# A helical minibinder against a DUF4365 protein

The target is a DUF4365 domain-containing protein from Bacteroidota, and the sequence used here may be just one domain of it.

Target sequence: MAELNIIPECYVDTKVAEILGQAKGKYNHQKGCGNVANKMIRLNNSECLGIIDEDLNKGAKAAYFSEFNVVLQTESLILKIHKQRKHYLILIRPEIEKWLMNDANAIGINPSHKDYNLPADLQGFKEVTKIKDIDKNEGFKNFVKKLIREEAPSITTLKHWIGLFKNNELHTVK

The binding site is mostly helical. It includes the target's residues from Asn102 to Gly108 and from Arg149 to His160, a strand that runs through Leu72 into a loop bearing Glu75, and the end of the chain around Lys174. The binder has 66 residues arranged in three helices.

Starting binder: SSDAMVEAIIRILDALADRFSIQELYRIARELLEATGATSPESRARVRRALRRILFERFARQARQQ

All structures and changes in binding described here are computed, and none has been checked by experiment. In each round, a script makes one or more swaps in the incumbent, the best binder so far, and the variant is compared with it.

## The binder's second and third helices

Q: Round 1 makes the swap Arg30→His in helix 2. What happens?

A: Predicted binding is about the same. Arg30 only grazes the target's Asn105 and Ala106, and histidine makes no lasting contact, so there seems to be little to lose in this pose. The starting design remains the incumbent.

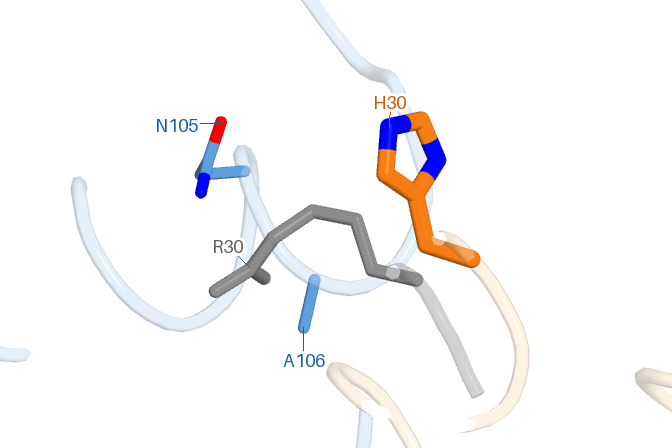
Arg30→His near the target's Asn105 and Ala106, with the old side chain in gray, the new one in orange and target residues in blue. Throughout, dashed lines are the polar contacts of just the one model drawn; the text follows the consensus of the predictions, so the two can differ.

Q: What does Arg48→Met, in helix 3, do in round 2?

A: The modelled interface deteriorates sharply, and the swap is dropped. Arg48 lies against the target's Ile107 and hydrogen-bonds to its backbone. With methionine, the model cannot place the binder reliably. Methionine offers a long chain for packing but cannot donate a hydrogen bond, which suggests that arginine's polar tip matters.

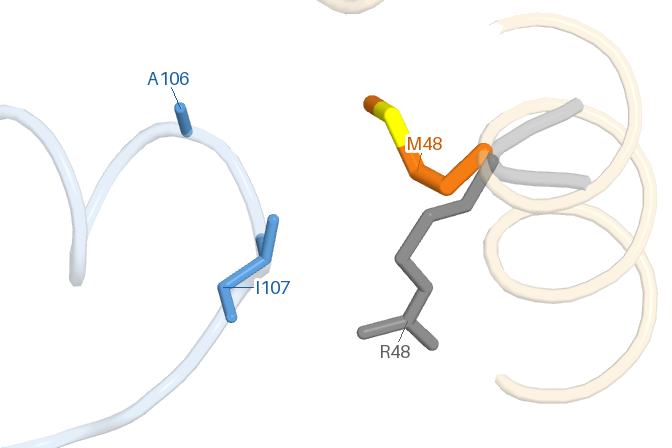
Arg48→Met, laid onto the incumbent's pose, with the target's Ala106 and Ile107.

Q: Round 3 tries Glu24→Asn in helix 2. How does it fare?

A: This variant is far less likely to bind, by the model, and is discarded. Glu24 sits close to the target's Glu75, where the negative charges should repel. Neutral asparagine removes that repulsion, yet no dependable pose emerges. The contacts do not explain the loss.

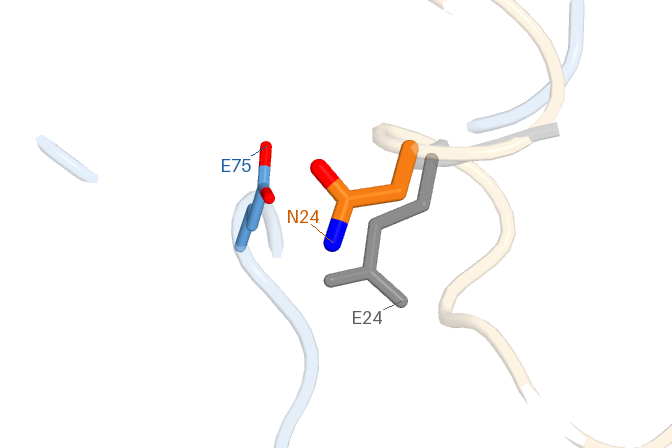
Glu24→Asn, laid onto the incumbent's pose, with the target's Glu75.

Q: And Ile22→Val, also in helix 2, in round 4?

A: Predicted binding is much weaker, so isoleucine stays. Ile22 rests on the target's Pro153, whose ring offers a small nonpolar surface. With valine, the binder's placement becomes uncertain. Being one carbon shorter, valine may pack less well against the proline or within the binder.

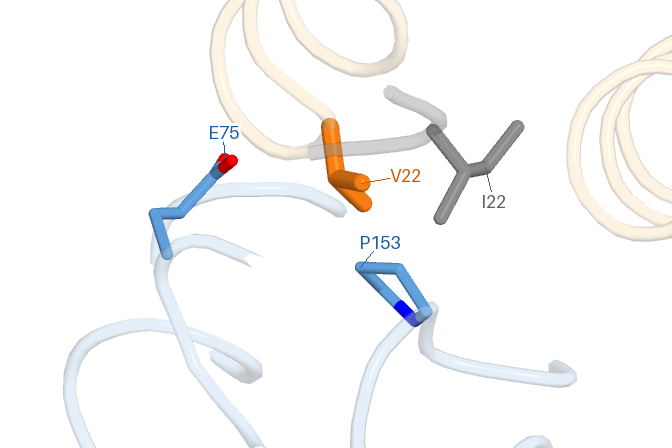
Ile22→Val with the target's Glu75 and Pro153.

Q: Round 5 combines Arg27→Glu in helix 2 with Arg48→Tyr and Phe59→Tyr in helix 3. What is the result?

A: The combination is predicted to destabilize the complex severely and is set aside. In the incumbent, Arg27 has no regular partner, Arg48 bonds to the backbone of the target's Ile107, and Phe59 lies across the target's Thr156, Thr157 and His160. The variant has no trustworthy pose. Losing Arg48 is a plausible cause given round 2, but the swaps cannot be judged separately.

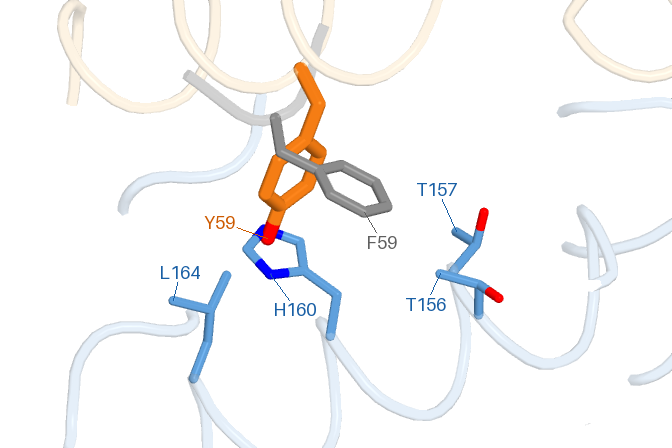
Phe59→Tyr, laid onto the incumbent's pose, with the target's Thr156, Thr157, His160 and Leu164.

## The binder's tail and the two ends of helix 2

Q: In round 6, what comes of Gln66→Lys at the binder's C-terminus?

A: The modelled interface is essentially unchanged, and the incumbent stands. Neither glutamine nor lysine holds a contact with the target, so the added positive charge apparently finds no partner.

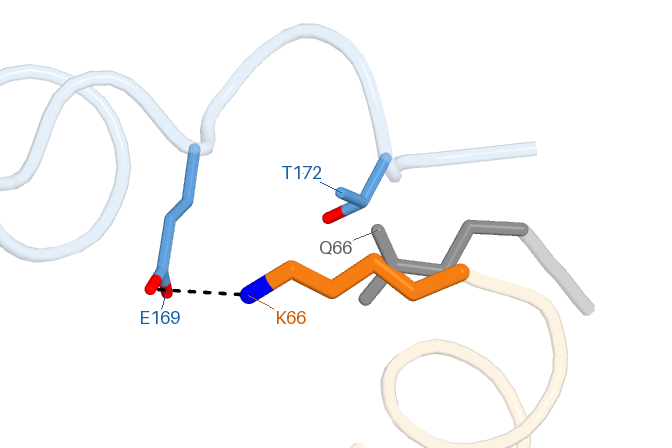
Gln66→Lys with the target's Glu169 and Thr172.

Q: Round 7 makes the swap Glu24→Ser. How does the complex respond?

A: Predicted binding is stronger, and this variant becomes the incumbent. Where glutamate set a like charge beside the target's Glu75, serine just brushes it, and the binder's Ser21 now hydrogen-bonds to that acid. The binder's Gln23 trades a hydrogen bond with the target's Ser76 for one with Asp103, while the binder's Gln62 settles against the target's Leu72.

Relief of repulsion probably helps, but it cannot be the whole explanation, since asparagine also removes the charge. Serine's smaller size may be what lets its neighbors find these partners.

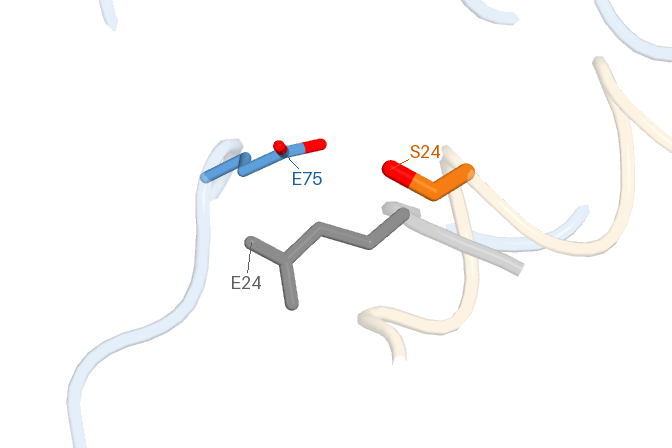
Glu24→Ser with the target's Glu75.

Q: Round 8 applies Arg30→His to the Ser24 incumbent. What does it do here?

A: Here the swap is predicted to destabilize the complex greatly, and it is not kept. In this incumbent, Arg30 hydrogen-bonds to the target's Asn105, including its backbone. With histidine, the model finds no convincing arrangement. The likely difference from round 1 is that arginine now has a job, which a shorter side chain may be unable to do from this pose.

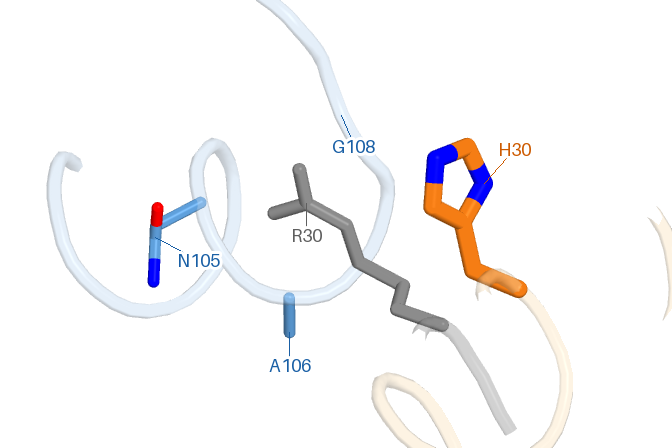
Arg30→His with the target's Asn105, Ala106 and Gly108.

Q: What follows from Gln66→Asn in round 9?

A: The binder is far less likely to bind, by the model, so glutamine stays. Gln66 has no persistent contact with the target, yet shortening it by one carbon leaves the whole pose in doubt. The contacts offer no explanation.

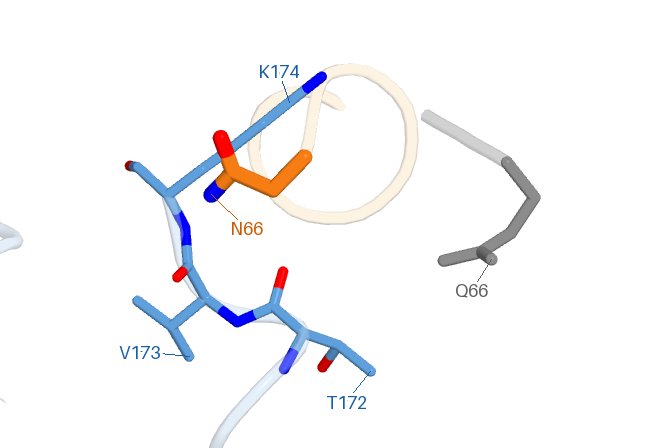
Gln66→Asn, laid onto the incumbent's pose, with the target's Thr172, Val173 and Lys174.

## Around the target's Pro153

Q: Round 10 tries Leu55→Met in helix 3. What is the outcome?

A: The modelled interface improves, and Met55 joins Ser24 in the incumbent. Leucine sits against the target's Thr156, whereas methionine reaches Pro153, and the binder shifts. Its Arg30 now lies along the target's Ile107 and Gly108 and hydrogen-bonds to the backbone of Ala106. In exchange, the binder's Ser21 loses its bond to the target's Glu75, and Gln23 loses its bonds to the target's Asp103 and Ser154.

A flexible, unbranched nonpolar chain may suit the proline ring, although the benefit could also come from the new pose as a whole.

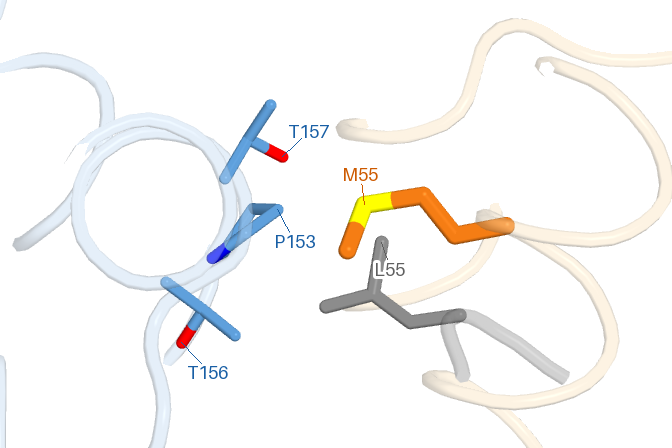
Leu55→Met with the target's Pro153, Thr156 and Thr157.

Q: How does Ala50→His, in the same helix, fare in round 11?

A: Predicted binding is weaker, and alanine is retained. Neither residue engages the target steadily. Elsewhere, the backbone of the binder's Ile22 gains a hydrogen bond to the target's Glu75, while Arg30 loses its bond to the backbone of the target's Ala106. The effect seems indirect, perhaps because histidine is bulkier and favors a helix less than alanine does.

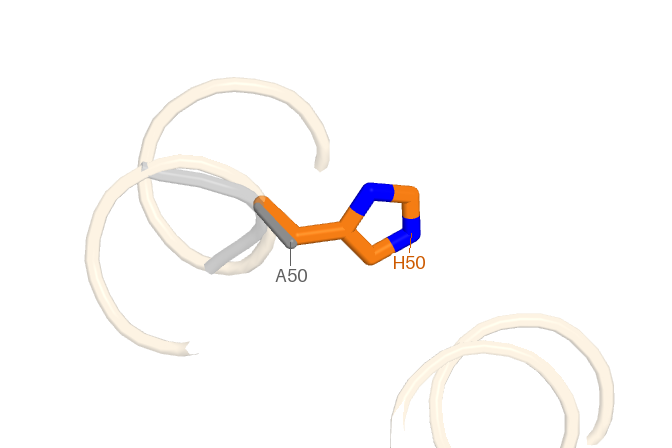
Ala50→His, with no target residue close enough to be drawn.

Q: Round 12 brings Gln23→Met to helix 2. What changes?

A: The swap is predicted to stabilize the complex and is carried forward. Since the shift in round 10, Gln23 has only skimmed the target's Glu75, Asn102, Asp103, Ala106, Pro153 and Ser154. Methionine fits snugly against Glu75, Asn102, Ala106 and Pro153. The binder's Ile22 gives up its packing on that proline, and Arg30 loses its bond to the target's Ala106 backbone.

A polar amide is costly to bury without hydrogen-bond partners, so a nonpolar chain of similar length is plausibly the better filling for this space.

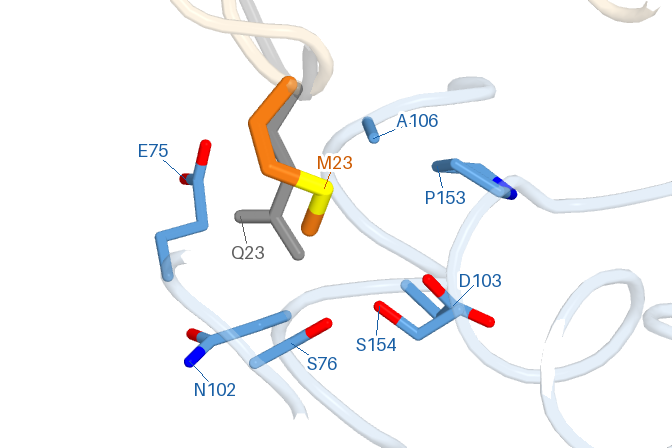
Gln23→Met among the target's Glu75, Ser76, Asn102, Asp103, Ala106, Pro153 and Ser154.

Q: What does Arg48→Leu do in round 13?

A: Predicted binding is much weaker, and arginine stays. In this incumbent, Arg48 lies along the target's Glu150 and Glu151 and forms a salt bridge with Glu150. Leucine is shorter and uncharged, and scarcely reaches Glu150. As in round 2, the position appears to need a long side chain with a polar tip, although its partner has changed.

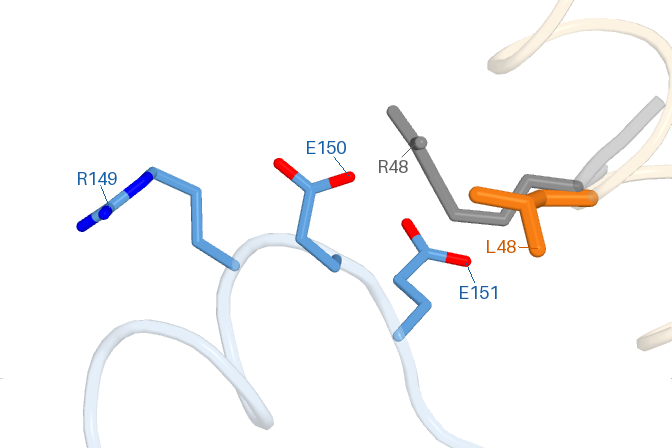
Arg48→Leu with the target's Arg149, Glu150 and Glu151.

## The far end of helix 3, and helices 1 and 2

Q: Round 14 makes Phe56→Tyr, Phe59→Tyr and Ala60→Phe together in helix 3. How do they fare?

A: The modelled interface deteriorates badly, and none of the swaps is kept. Phe56 covers the target's Thr156, Thr157 and His160, Phe59 meets the target's Leu72, Thr74 and Thr157, and Ala60 has no stable contact. The variant cannot be positioned with confidence. The tyrosine hydroxyls may be hard to accommodate, or the extra ring may crowd the helix, but no single swap can be blamed.

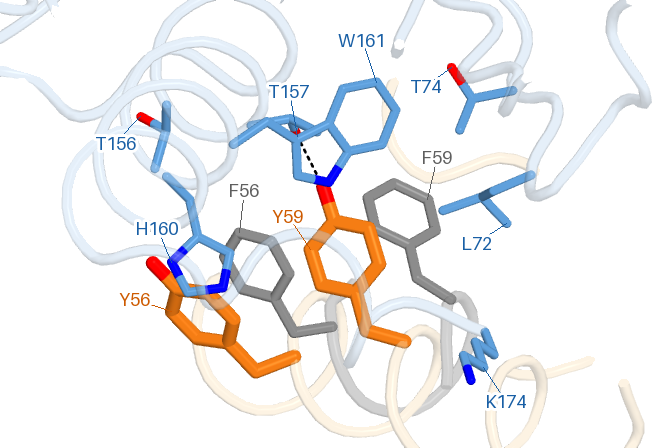
Phe56→Tyr and Phe59→Tyr with target residues including Leu72, Thr74, Thr156, Thr157 and His160.

Q: What about Val6→Ala, in helix 1, in round 15?

A: The binder is about as likely to bind as before, by the model, so the incumbent keeps valine. Position 6 stays clear of the target with either residue. The binder's Gln62 picks up a hydrogen bond to the backbone of the target's Gln73, without an evident overall benefit.

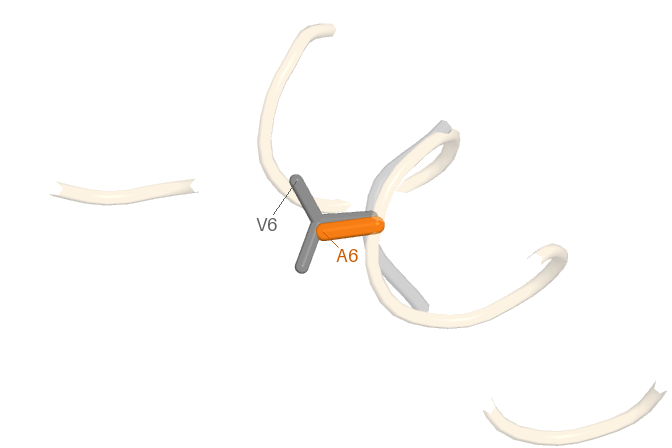
Val6→Ala, with no target residue near enough to be shown.

Q: Round 16 combines Ile28→Thr and Arg30→His in helix 2 with Phe59→Leu in helix 3. What results?

A: The modelled interface improves, and all three swaps are adopted. Arg30 hydrogen-bonds to the backbone of the target's Asn105 and touches Gly108. His30 instead bonds to the backbone of the target's Ile107 and nestles against Ile107 and Gly108. The binder's Arg27 takes over the bond to the Asn105 backbone and also pairs backbone to backbone with the target's Ala106. The backbone of the binder's Met23 gains a bond to the target's Glu75.

Leu59 only lightly meets the target's Leu72, Thr74 and Thr157, where phenylalanine packs firmly, and position 28 has no steady target contact before or after. Histidine may fit here, unlike in round 8, because Arg27 covers Asn105, but the gain belongs to the swaps as a group.

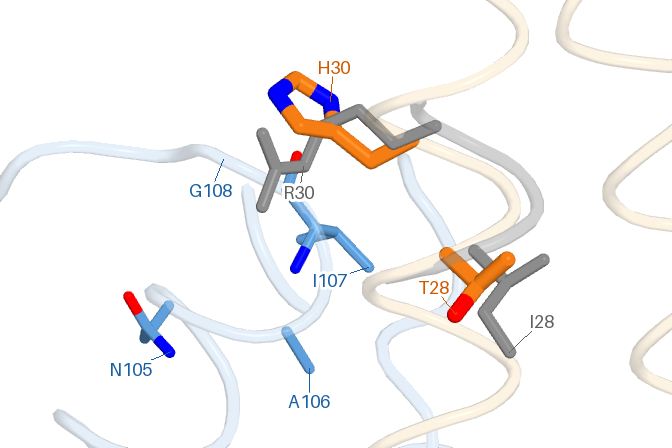
Arg30→His and Ile28→Thr with the target's Asn105, Ala106, Ile107 and Gly108.

## The interface as a whole

The round 16 design is the best overall. It carries Gln23→Met, Glu24→Ser, Ile28→Thr, Arg30→His, Leu55→Met and Phe59→Leu. Its predicted binding is far stronger than that of the starting design, and the model is confident of its interface.

Final binder: SSDAMVEAIIRILDALADRFSIMSLYRTAHELLEATGATSPESRARVRRALRRIMFERLARQARQQ

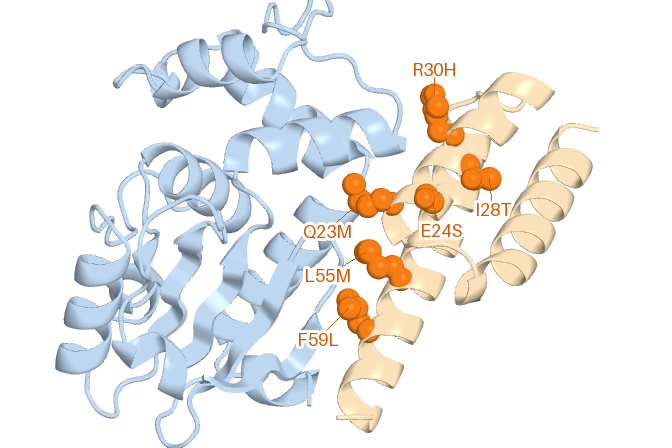
The final complex, with the target in pale blue, the binder in pale orange and the side chains that differ from the start as orange spheres.

The predictions favor a nonpolar center over the target's Ala106, Pro153 and Thr156, supplied by the binder's Tyr26 and flexible methionines at positions 23 and 55. The binder's Phe56 extends this cover to the target's His160, while Gln62 lies against the target's Leu72 and Ala63 against its Lys174.

Around that center, they favor polar groups matched to their partners. Binder position 48 does best with arginine, which reaches the target's acidic Glu150. Position 24 does best with a small, neutral serine, leaving the target's Glu75 to accept hydrogen bonds from the binder's Ser21 and the Met23 backbone. The target's backbone from Asn105 to Ile107 calls for hydrogen-bond donors, here the binder's Arg27 and His30, though histidine is favored only in the company of other swaps.

The predictions argue against a nonpolar residue at binder position 48, glutamate or asparagine at 24, valine at 22, histidine at 50 and, for unclear reasons, asparagine at 66. Tyrosine at 56 or 59 is suspect but appears only in combinations. Because contacts move as the pose changes, each of these preferences is most dependable in the design where it was tested.